# A nanobody against the helix and strand surface of an EthD domain

This site on a bacterial EthD domain-containing protein poses a mixed chemical problem. A helix sets charged arginines among nonpolar side chains, and a neighboring strand presents polar backbone groups, so a binder must make up for the water it displaces from several kinds of surface.

Target sequence: MIKISFLYPHSKGGKFDMDYYLQRHMPRAIALFGAHPGYRGVAVERGLGAGAPGSDPAFTVMCHFLFESVPDFVAAAKAAGNELQLDIPNYTDAVPVVQISEVLTIG

Starting nanobody sequence: QLQLVESGGGLVQAGGSMRLSCAASGSIDFPVQGWHRQAPGKQRELVAAIWGRDTLYDDSVKGRFTISRDNTKNTVYLQMNSLKVEDTAVYYCARYGERSGLYKAYWGQGTQVTVSS

Predicted starting complex, target first:
Amino acid sequence: MIKISFLYPHSKGGKFDMDYYLQRHMPRAIALFGAHPGYRGVAVERGLGAGAPGSDPAFTVMCHFLFESVPDFVAAAKAAGNELQLDIPNYTDAVPVVQISEVLTIG
Amino acid sequence: QLQLVESGGGLVQAGGSMRLSCAASGSIDFPVQGWHRQAPGKQRELVAAIWGRDTLYDDSVKGRFTISRDNTKNTVYLQMNSLKVEDTAVYYCARYGERSGLYKAYWGQGTQVTVSS
């Protein structure tokens, strides 16, 4: 099982429209990626802070897709990726950091 | 236990119409609902999805197919008009809902749609 993380860096004065993201963007992403038989789920997280009290989070929002394999994700992203990438400016001026990870433990 | 039951499939001539229904049992909320299809020898593909006031259609069905829902019956519909032979497939309903912090997909058993020339 693999995890694909879209990490939206926090910046002072940066924009992130959470209502659009949750009500318009993510449902579209779920419908497009969820069509693929390798899809296993998605989690969306709001950053609350870093390790120090009162500190800004490193990431305003994180999105984590779970897929059976990298080829499964690549196939889903090929079908859906352009539409979803074009939608990013509608909710944020951040450039997401993308990481693909193997899930080694279940906690 | 969630169960999704598709109905309304069968044989239809090209140019004809058909309506699919998908009823859900259980109490899980499904903000995103859709229809997918799998033609012989092909992978399953999205046909249509609905969430809130938004819809999404595959380009091959735009203007011919309409997704709708009736929340009082916990049912999602696919109205298929101007059917073509290439629409022949097993049609699956899908519901996407949150469980334990994850949005997961839930699938019906499928219903056959056969479009004859």

All structures and binding outcomes here are predicted, and none is measured. Numbering runs sequentially along each chain and follows no antibody scheme. Substitutions are always in the binder, and each variant is compared with the template, the best design so far.

## CDR3 and CDR2 at the strand and helix

If G101A/Y103L is introduced into CDR3, predicted binding weakens sharply. In the template, Gly101 grazes target Val42 and Ala43, while Tyr103 rests on target Ile30 and makes backbone hydrogen bonds with target Tyr39 and Val42. The variant cannot be placed reliably, so neither substitution can be singled out.

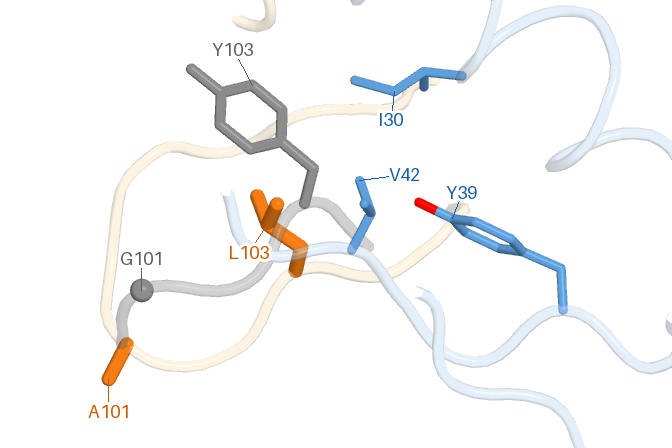
Y103L and G101A laid onto the earlier pose near target Ile30, Tyr39 and Val42, with old side chains gray, new ones orange and target residues blue. Throughout, dashed lines are the polar contacts of just the one model drawn; only those that persist from model to model count as bonds in the text.

Against the target, the CDR2 variant D54Q is predicted to perform worse than the template. Asp54 forms a salt bridge with target Arg24, whereas neutral Gln54 only lies against it. Contacts also shift elsewhere, but the missing charge pair is the likeliest cost.

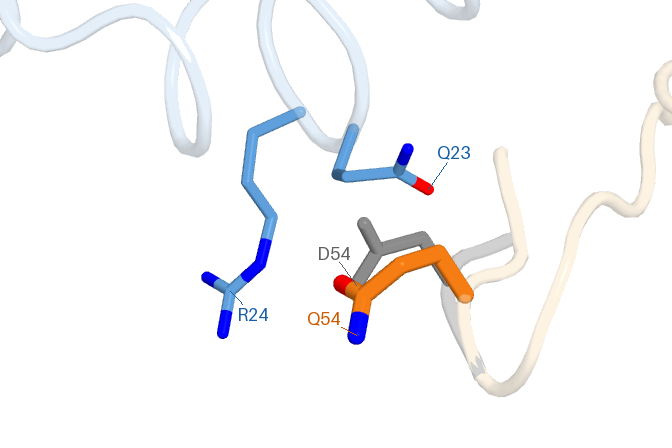
D54Q beside target Gln23 and Arg24.

If I28R/Y96F is made, binding is likely to be better, and this variant becomes the template. Binder position 28, in CDR1, has no steady contact before or after. In CDR3, Phe96 stays against target Ile30 and Gly34 but gives up tyrosine's hydrogen bond to the Gly34 backbone, which appears dispensable. Binder Trp51 gains a hydrogen bond to the backbone of target Gln23. This pair alone cannot show which substitution helps.

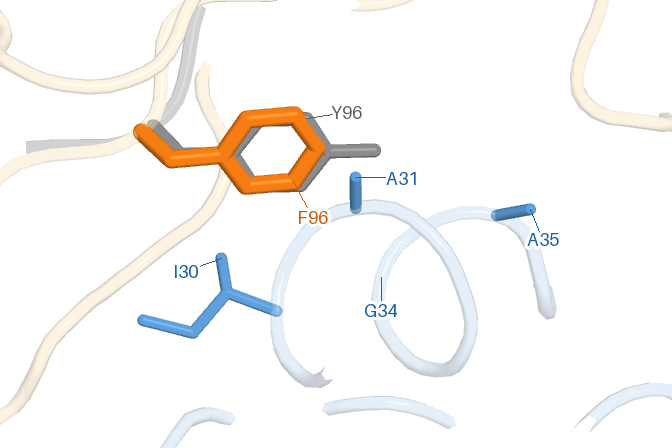
Y96F among target Ile30, Ala31, Gly34 and Ala35.

If the template is edited by W51E in CDR2, it is expected to bind far less strongly. Besides that hydrogen bond, Trp51 covers target Pro27 and Arg28. With glutamate, no dependable binding geometry emerges. A nearby arginine might seem to invite an acid, but this patch probably needs the broad indole surface more.

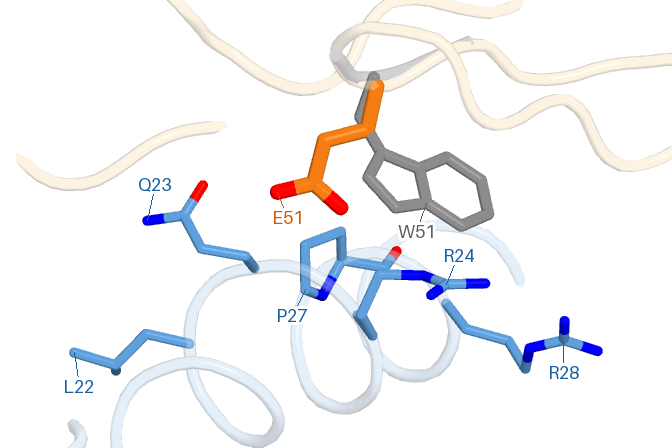
W51E laid onto the earlier pose near target Gln23, Pro27 and Arg28.

## CDR1 and CDR3 in and around the contact surface

Predicted affinity for the D29T/E98R variant goes up, and both substitutions are carried forward. Neither position 29 in CDR1 nor position 98 in CDR3 holds a steady contact in either form, although binder Tyr103 gains packing against target Val42. Removing these acids may alter loop shape or overall electrostatics, but direct contacts do not explain the gain.

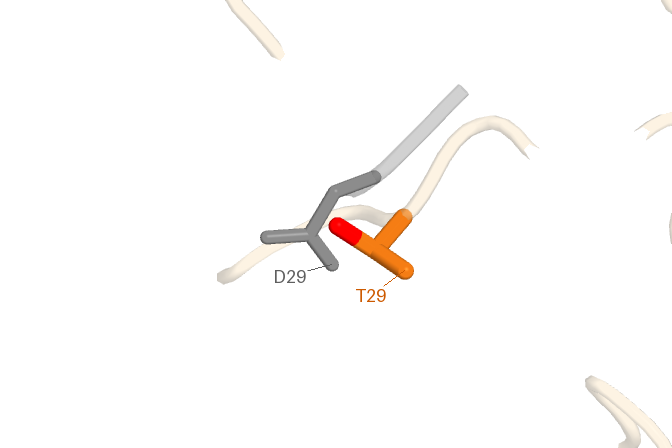
D29T, with no target residue close enough to be drawn.

If F96A/L102A is introduced into CDR3, modelled binding weakens greatly. Phe96 covers target Ile30 and Gly34 on the helix, and Leu102 sits against target Val42, Ala43 and Leu66 on the strands. Cutting both to methyl groups leaves no convincing complex, plausibly because too little nonpolar surface remains to bury.

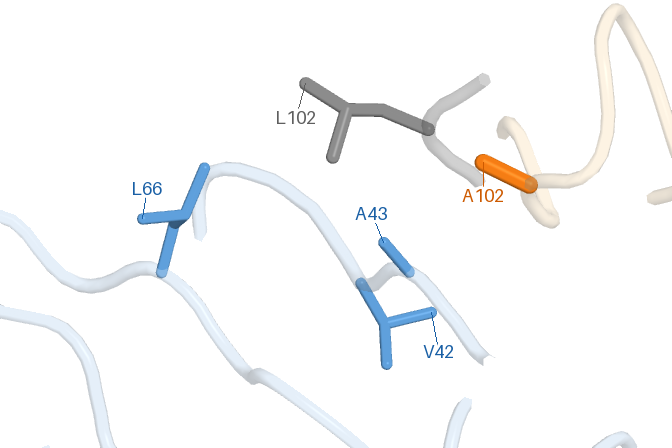
L102A beside target Val42, Ala43 and Leu66.

Against the target, the F96Y variant is predicted to do worse than the template. The restored CDR3 tyrosine meets target Ile30 and Gly34 as phenylalanine does, but its earlier hydrogen bond does not return. This single substitution supports phenylalanine in the present background, perhaps because an unpaired hydroxyl is costly to take out of water.

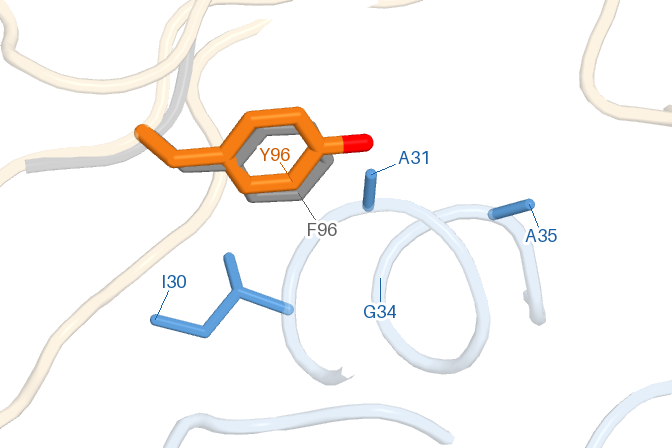
F96Y near target Ile30 and Gly34.

If P31L is made in CDR1, binding is likely to be better, and Leu31 joins the template. Binder Pro31 has no lasting contact, whereas leucine reaches target Pro27. The added nonpolar packing, possibly helped by a freer backbone, seems to outweigh a lost contact between binder Ala105 and target Tyr39.

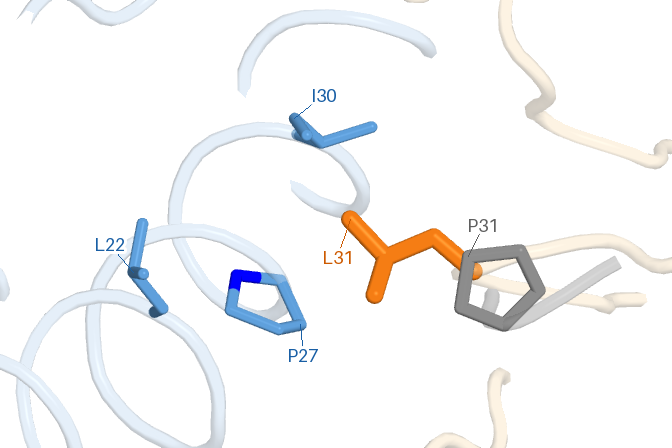
P31L near target Leu22, Pro27 and Ile30.

If CDR3 is edited by F96R/G101Y, the nanobody is expected to bind much less strongly. Phe96 by now touches target Tyr39 as well as Ile30 and Gly34. Arginine loses Tyr39 but hydrogen-bonds to the Gly34 backbone, and Tyr101 settles on target Ala43 and Leu66, where glycine offers little. Meanwhile binder Leu102 loses target Val42 and Ala43, and binder Tyr103 loses its backbone hydrogen bond to target Tyr39. The new contacts seem to displace more valuable ones.

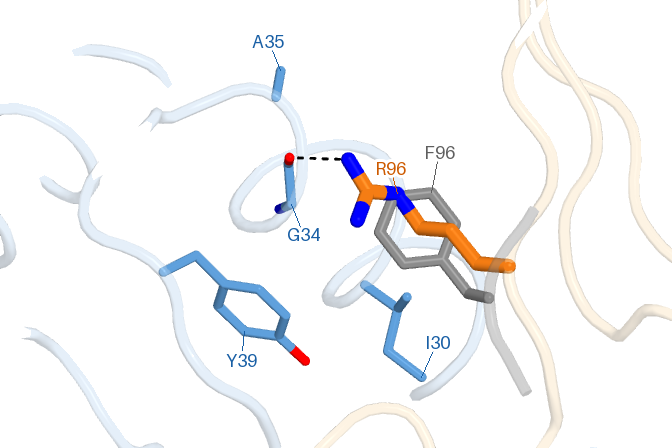
F96R among target Ile30, Gly34, Ala35 and Tyr39.

Predicted affinity for the L31Q/L102A variant drops steeply. In CDR1, Gln31 keeps the contact with target Pro27 and adds a hydrogen bond to the backbone of target Leu22. In CDR3, Ala102 only brushes target Val42 and Ala43 and no longer reaches Leu66. Lost leucine packing is the more plausible cause, though it is not isolated.

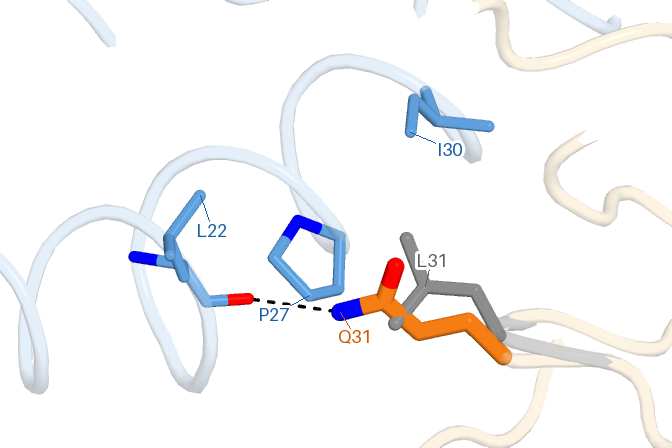
L31Q beside target Leu22, Pro27 and Ile30.

## CDR2 and its neighbors along the helix

If W51Q/T55D is introduced into CDR2, computed binding weakens greatly. Gln51 still meets target Pro27 and Arg28 and adds a hydrogen bond to the latter's backbone. Asp55 loses threonine's faint contact with that arginine and forms no salt bridge. Despite some new contacts elsewhere, a slim amide may be a poor replacement for the tryptophan ring.

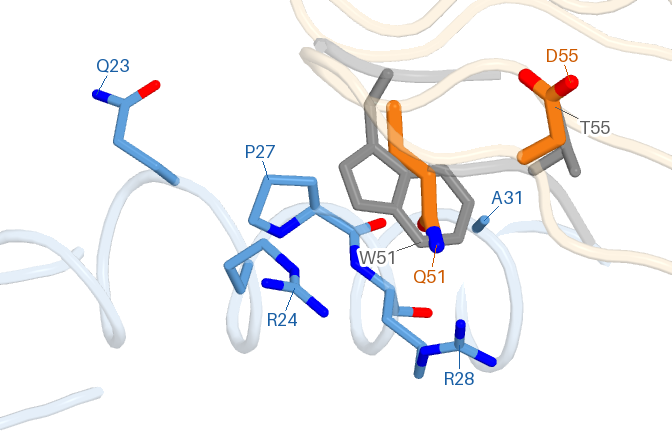
W51Q and T55D near target Pro27, Arg28 and Ala31.

Against the target, the L31Y/F96Y variant is predicted to perform on par with the template, which is kept. In CDR1, Tyr31 retains target Pro27, adds Ile30 and hydrogen-bonds to the Leu22 backbone. In CDR3, Tyr96 touches the same residues as phenylalanine. A gain at position 31 might offset the cost seen earlier for F96Y, or both may be neutral here.

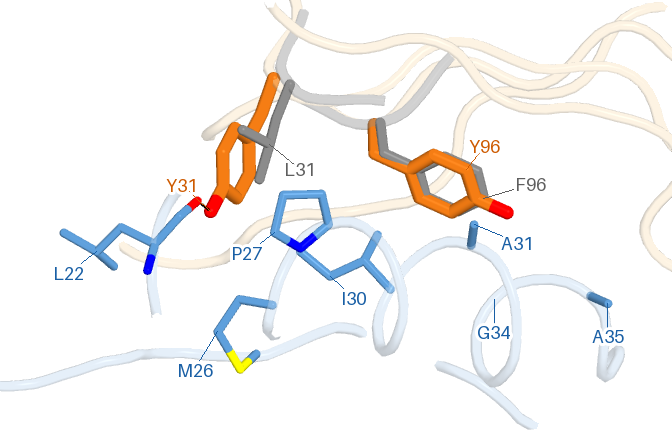
L31Y and F96Y with target Leu22, Pro27, Ile30 and Gly34.

If W51Q/L102V is made, binding is likely to be far poorer. The substitutions shrink both the CDR2 side chain over target Pro27 and Arg28 and the CDR3 side chain over target Val42, Ala43 and Leu66. No trustworthy complex results, which is consistent with a need for bulk at one or both sites.

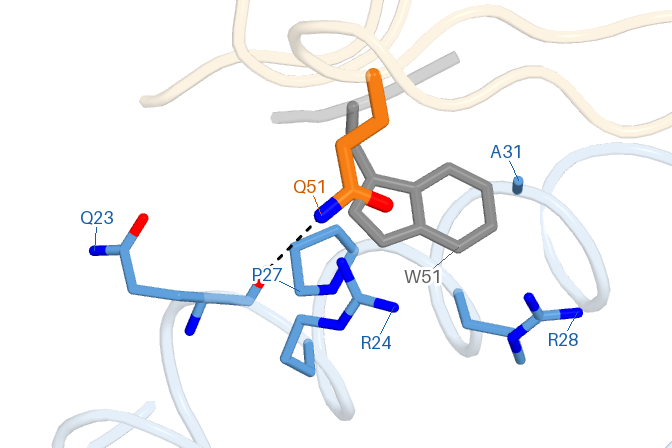
W51Q near target Pro27 and Arg28.

If CDR2 is edited by D54T, the nanobody is expected to bind less strongly. Threonine loses the salt bridge and scarcely reaches target Arg24. New contacts from binder framework residues His36 and Leu46 do not make up the difference. As with glutamine, the result suggests that the negative charge matters.

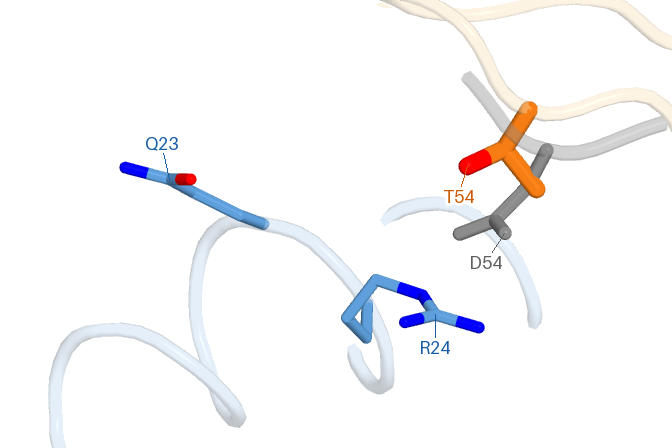
D54T beside target Gln23 and Arg24.

Predicted affinity for the W51D/G101L variant falls a long way. In CDR2, Asp51 keeps target Pro27 but loses Arg28, and binder Leu56 shifts from target Leu32 to Arg28. In CDR3, Leu101 merely skims target Val42 and Ala43, as glycine does. The variant thus appears to surrender helix coverage without gaining anything on the strand.

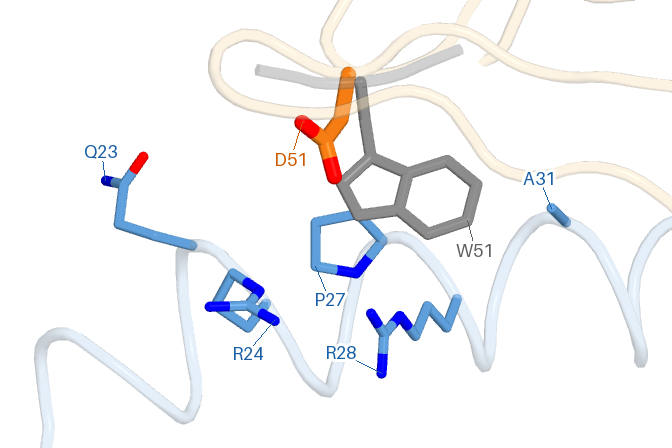
W51D near target Arg24, Pro27 and Arg28.

## The strand edge and the helix flanks

If G101E/K104P is introduced into CDR3, predicted binding weakens severely. Glu101 remains at the fringe of target Val42 and Ala43. Lys104 grazes target Arg40, and proline is similarly marginal along target Tyr39, Arg40 and Gly41. Binder Leu102 loses target Val42. Removing glycine and adding proline both restrict the backbone, so a distorted loop is a reasonable guess.

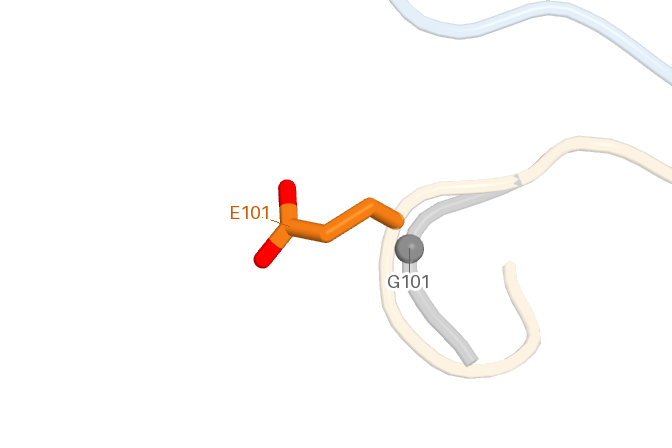
G101E, with no target residue near enough to be shown.

Against the target, the D54E/G101F variant is predicted to fare worse than the template. In CDR2, Glu54 preserves the salt bridge to target Arg24, and in CDR3, Phe101 touches target Val42 and Ala43 as lightly as glycine. The contacts do not explain the decline; either the longer acid or the loss of glycine could contribute.

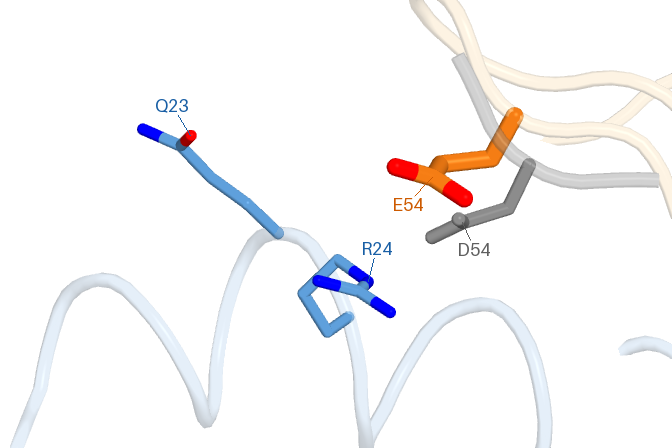
D54E beside target Gln23 and Arg24.

If L31Y/A49L is made, binding is likely to be poorer. In CDR1, Tyr31 again adds target Ile30 and a hydrogen bond to the Leu22 backbone. In CDR2, Leu49 presses on target Ala31, which alanine only grazes. However, binder Val32 loses target Ile30 and Ala31, and binder His36 loses target Ala35. The added bulk may lift these neighbors off the helix.

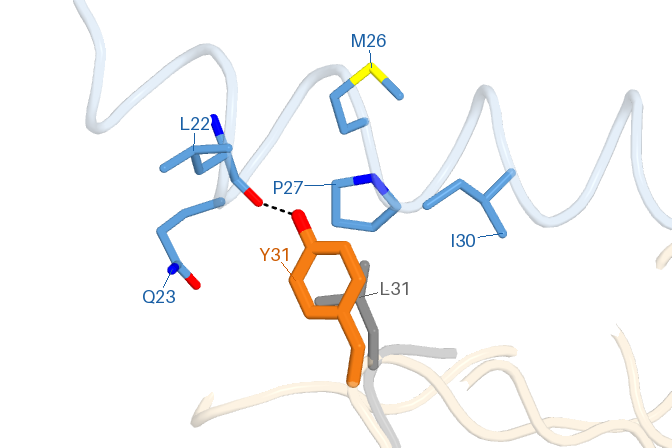
L31Y among target Leu22, Met26, Pro27 and Ile30.

If CDR3 is edited by F96L/K104V, the nanobody is expected to bind far less strongly. Leu96 holds target Ile30 but loses Gly34 and Tyr39, while Val104, like lysine, stays peripheral near target Arg40. Leucine probably cannot span the surface that a flat ring covers, although valine may share the blame.

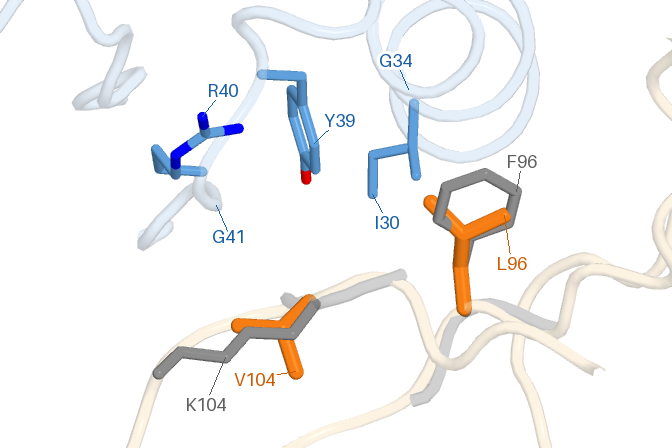
F96L and K104V near target Ile30, Gly34, Tyr39 and Arg40.

## The whole interface

The best design overall is I28R/D29T/P31L/Y96F/E98R. It is predicted to bind far better than the starting nanobody, and its interface is modelled with confidence.

Final sequence: QLQLVESGGGLVQAGGSMRLSCAASGSRTFLVQGWHRQAPGKQRELVAAIWGRDTLYDDSVKGRFTISRDNTKNTVYLQMNSLKVEDTAVYYCARFGRRSGLYKAYWGQGTQVTVSS

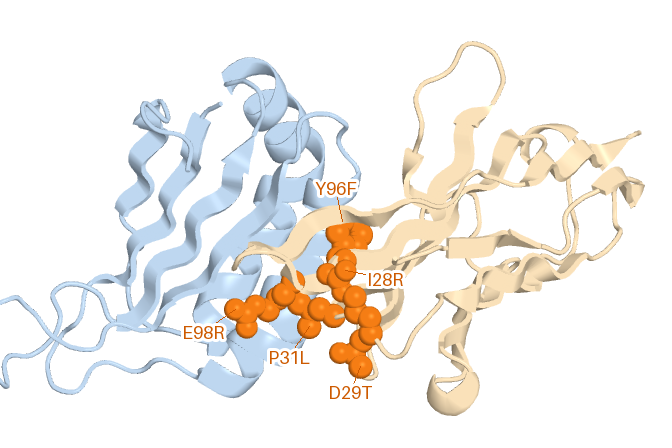
The final complex, with the target pale blue, the binder pale orange and side chains that differ from the start as orange spheres.

Along the helix, the predictions favor broad nonpolar coverage: binder Trp51 over target Pro27 and Arg28, binder Leu31 at target Pro27, and binder Phe96 across target Ile30, Gly34 and Tyr39. Binder Val32, His36 and Leu56 complete this face, and binder Asp54 supplies the preferred negative charge opposite target Arg24. On the strands, the favored design keeps binder Leu102 against target Val42, Ala43 and Leu66, with binder Tyr103 providing packing and backbone hydrogen bonds.

The predictions disfavor small polar or acidic residues at binder position 51 and neutral ones at 54. On the less certain evidence of paired substitutions, they also argue against a nonaromatic residue at 96, a shorter one at 102, extra bulk at 49 or 101, and replacing Tyr103 or Lys104. Throughout, they favor preserving the existing nonpolar packing over trading it for a new hydrogen bond.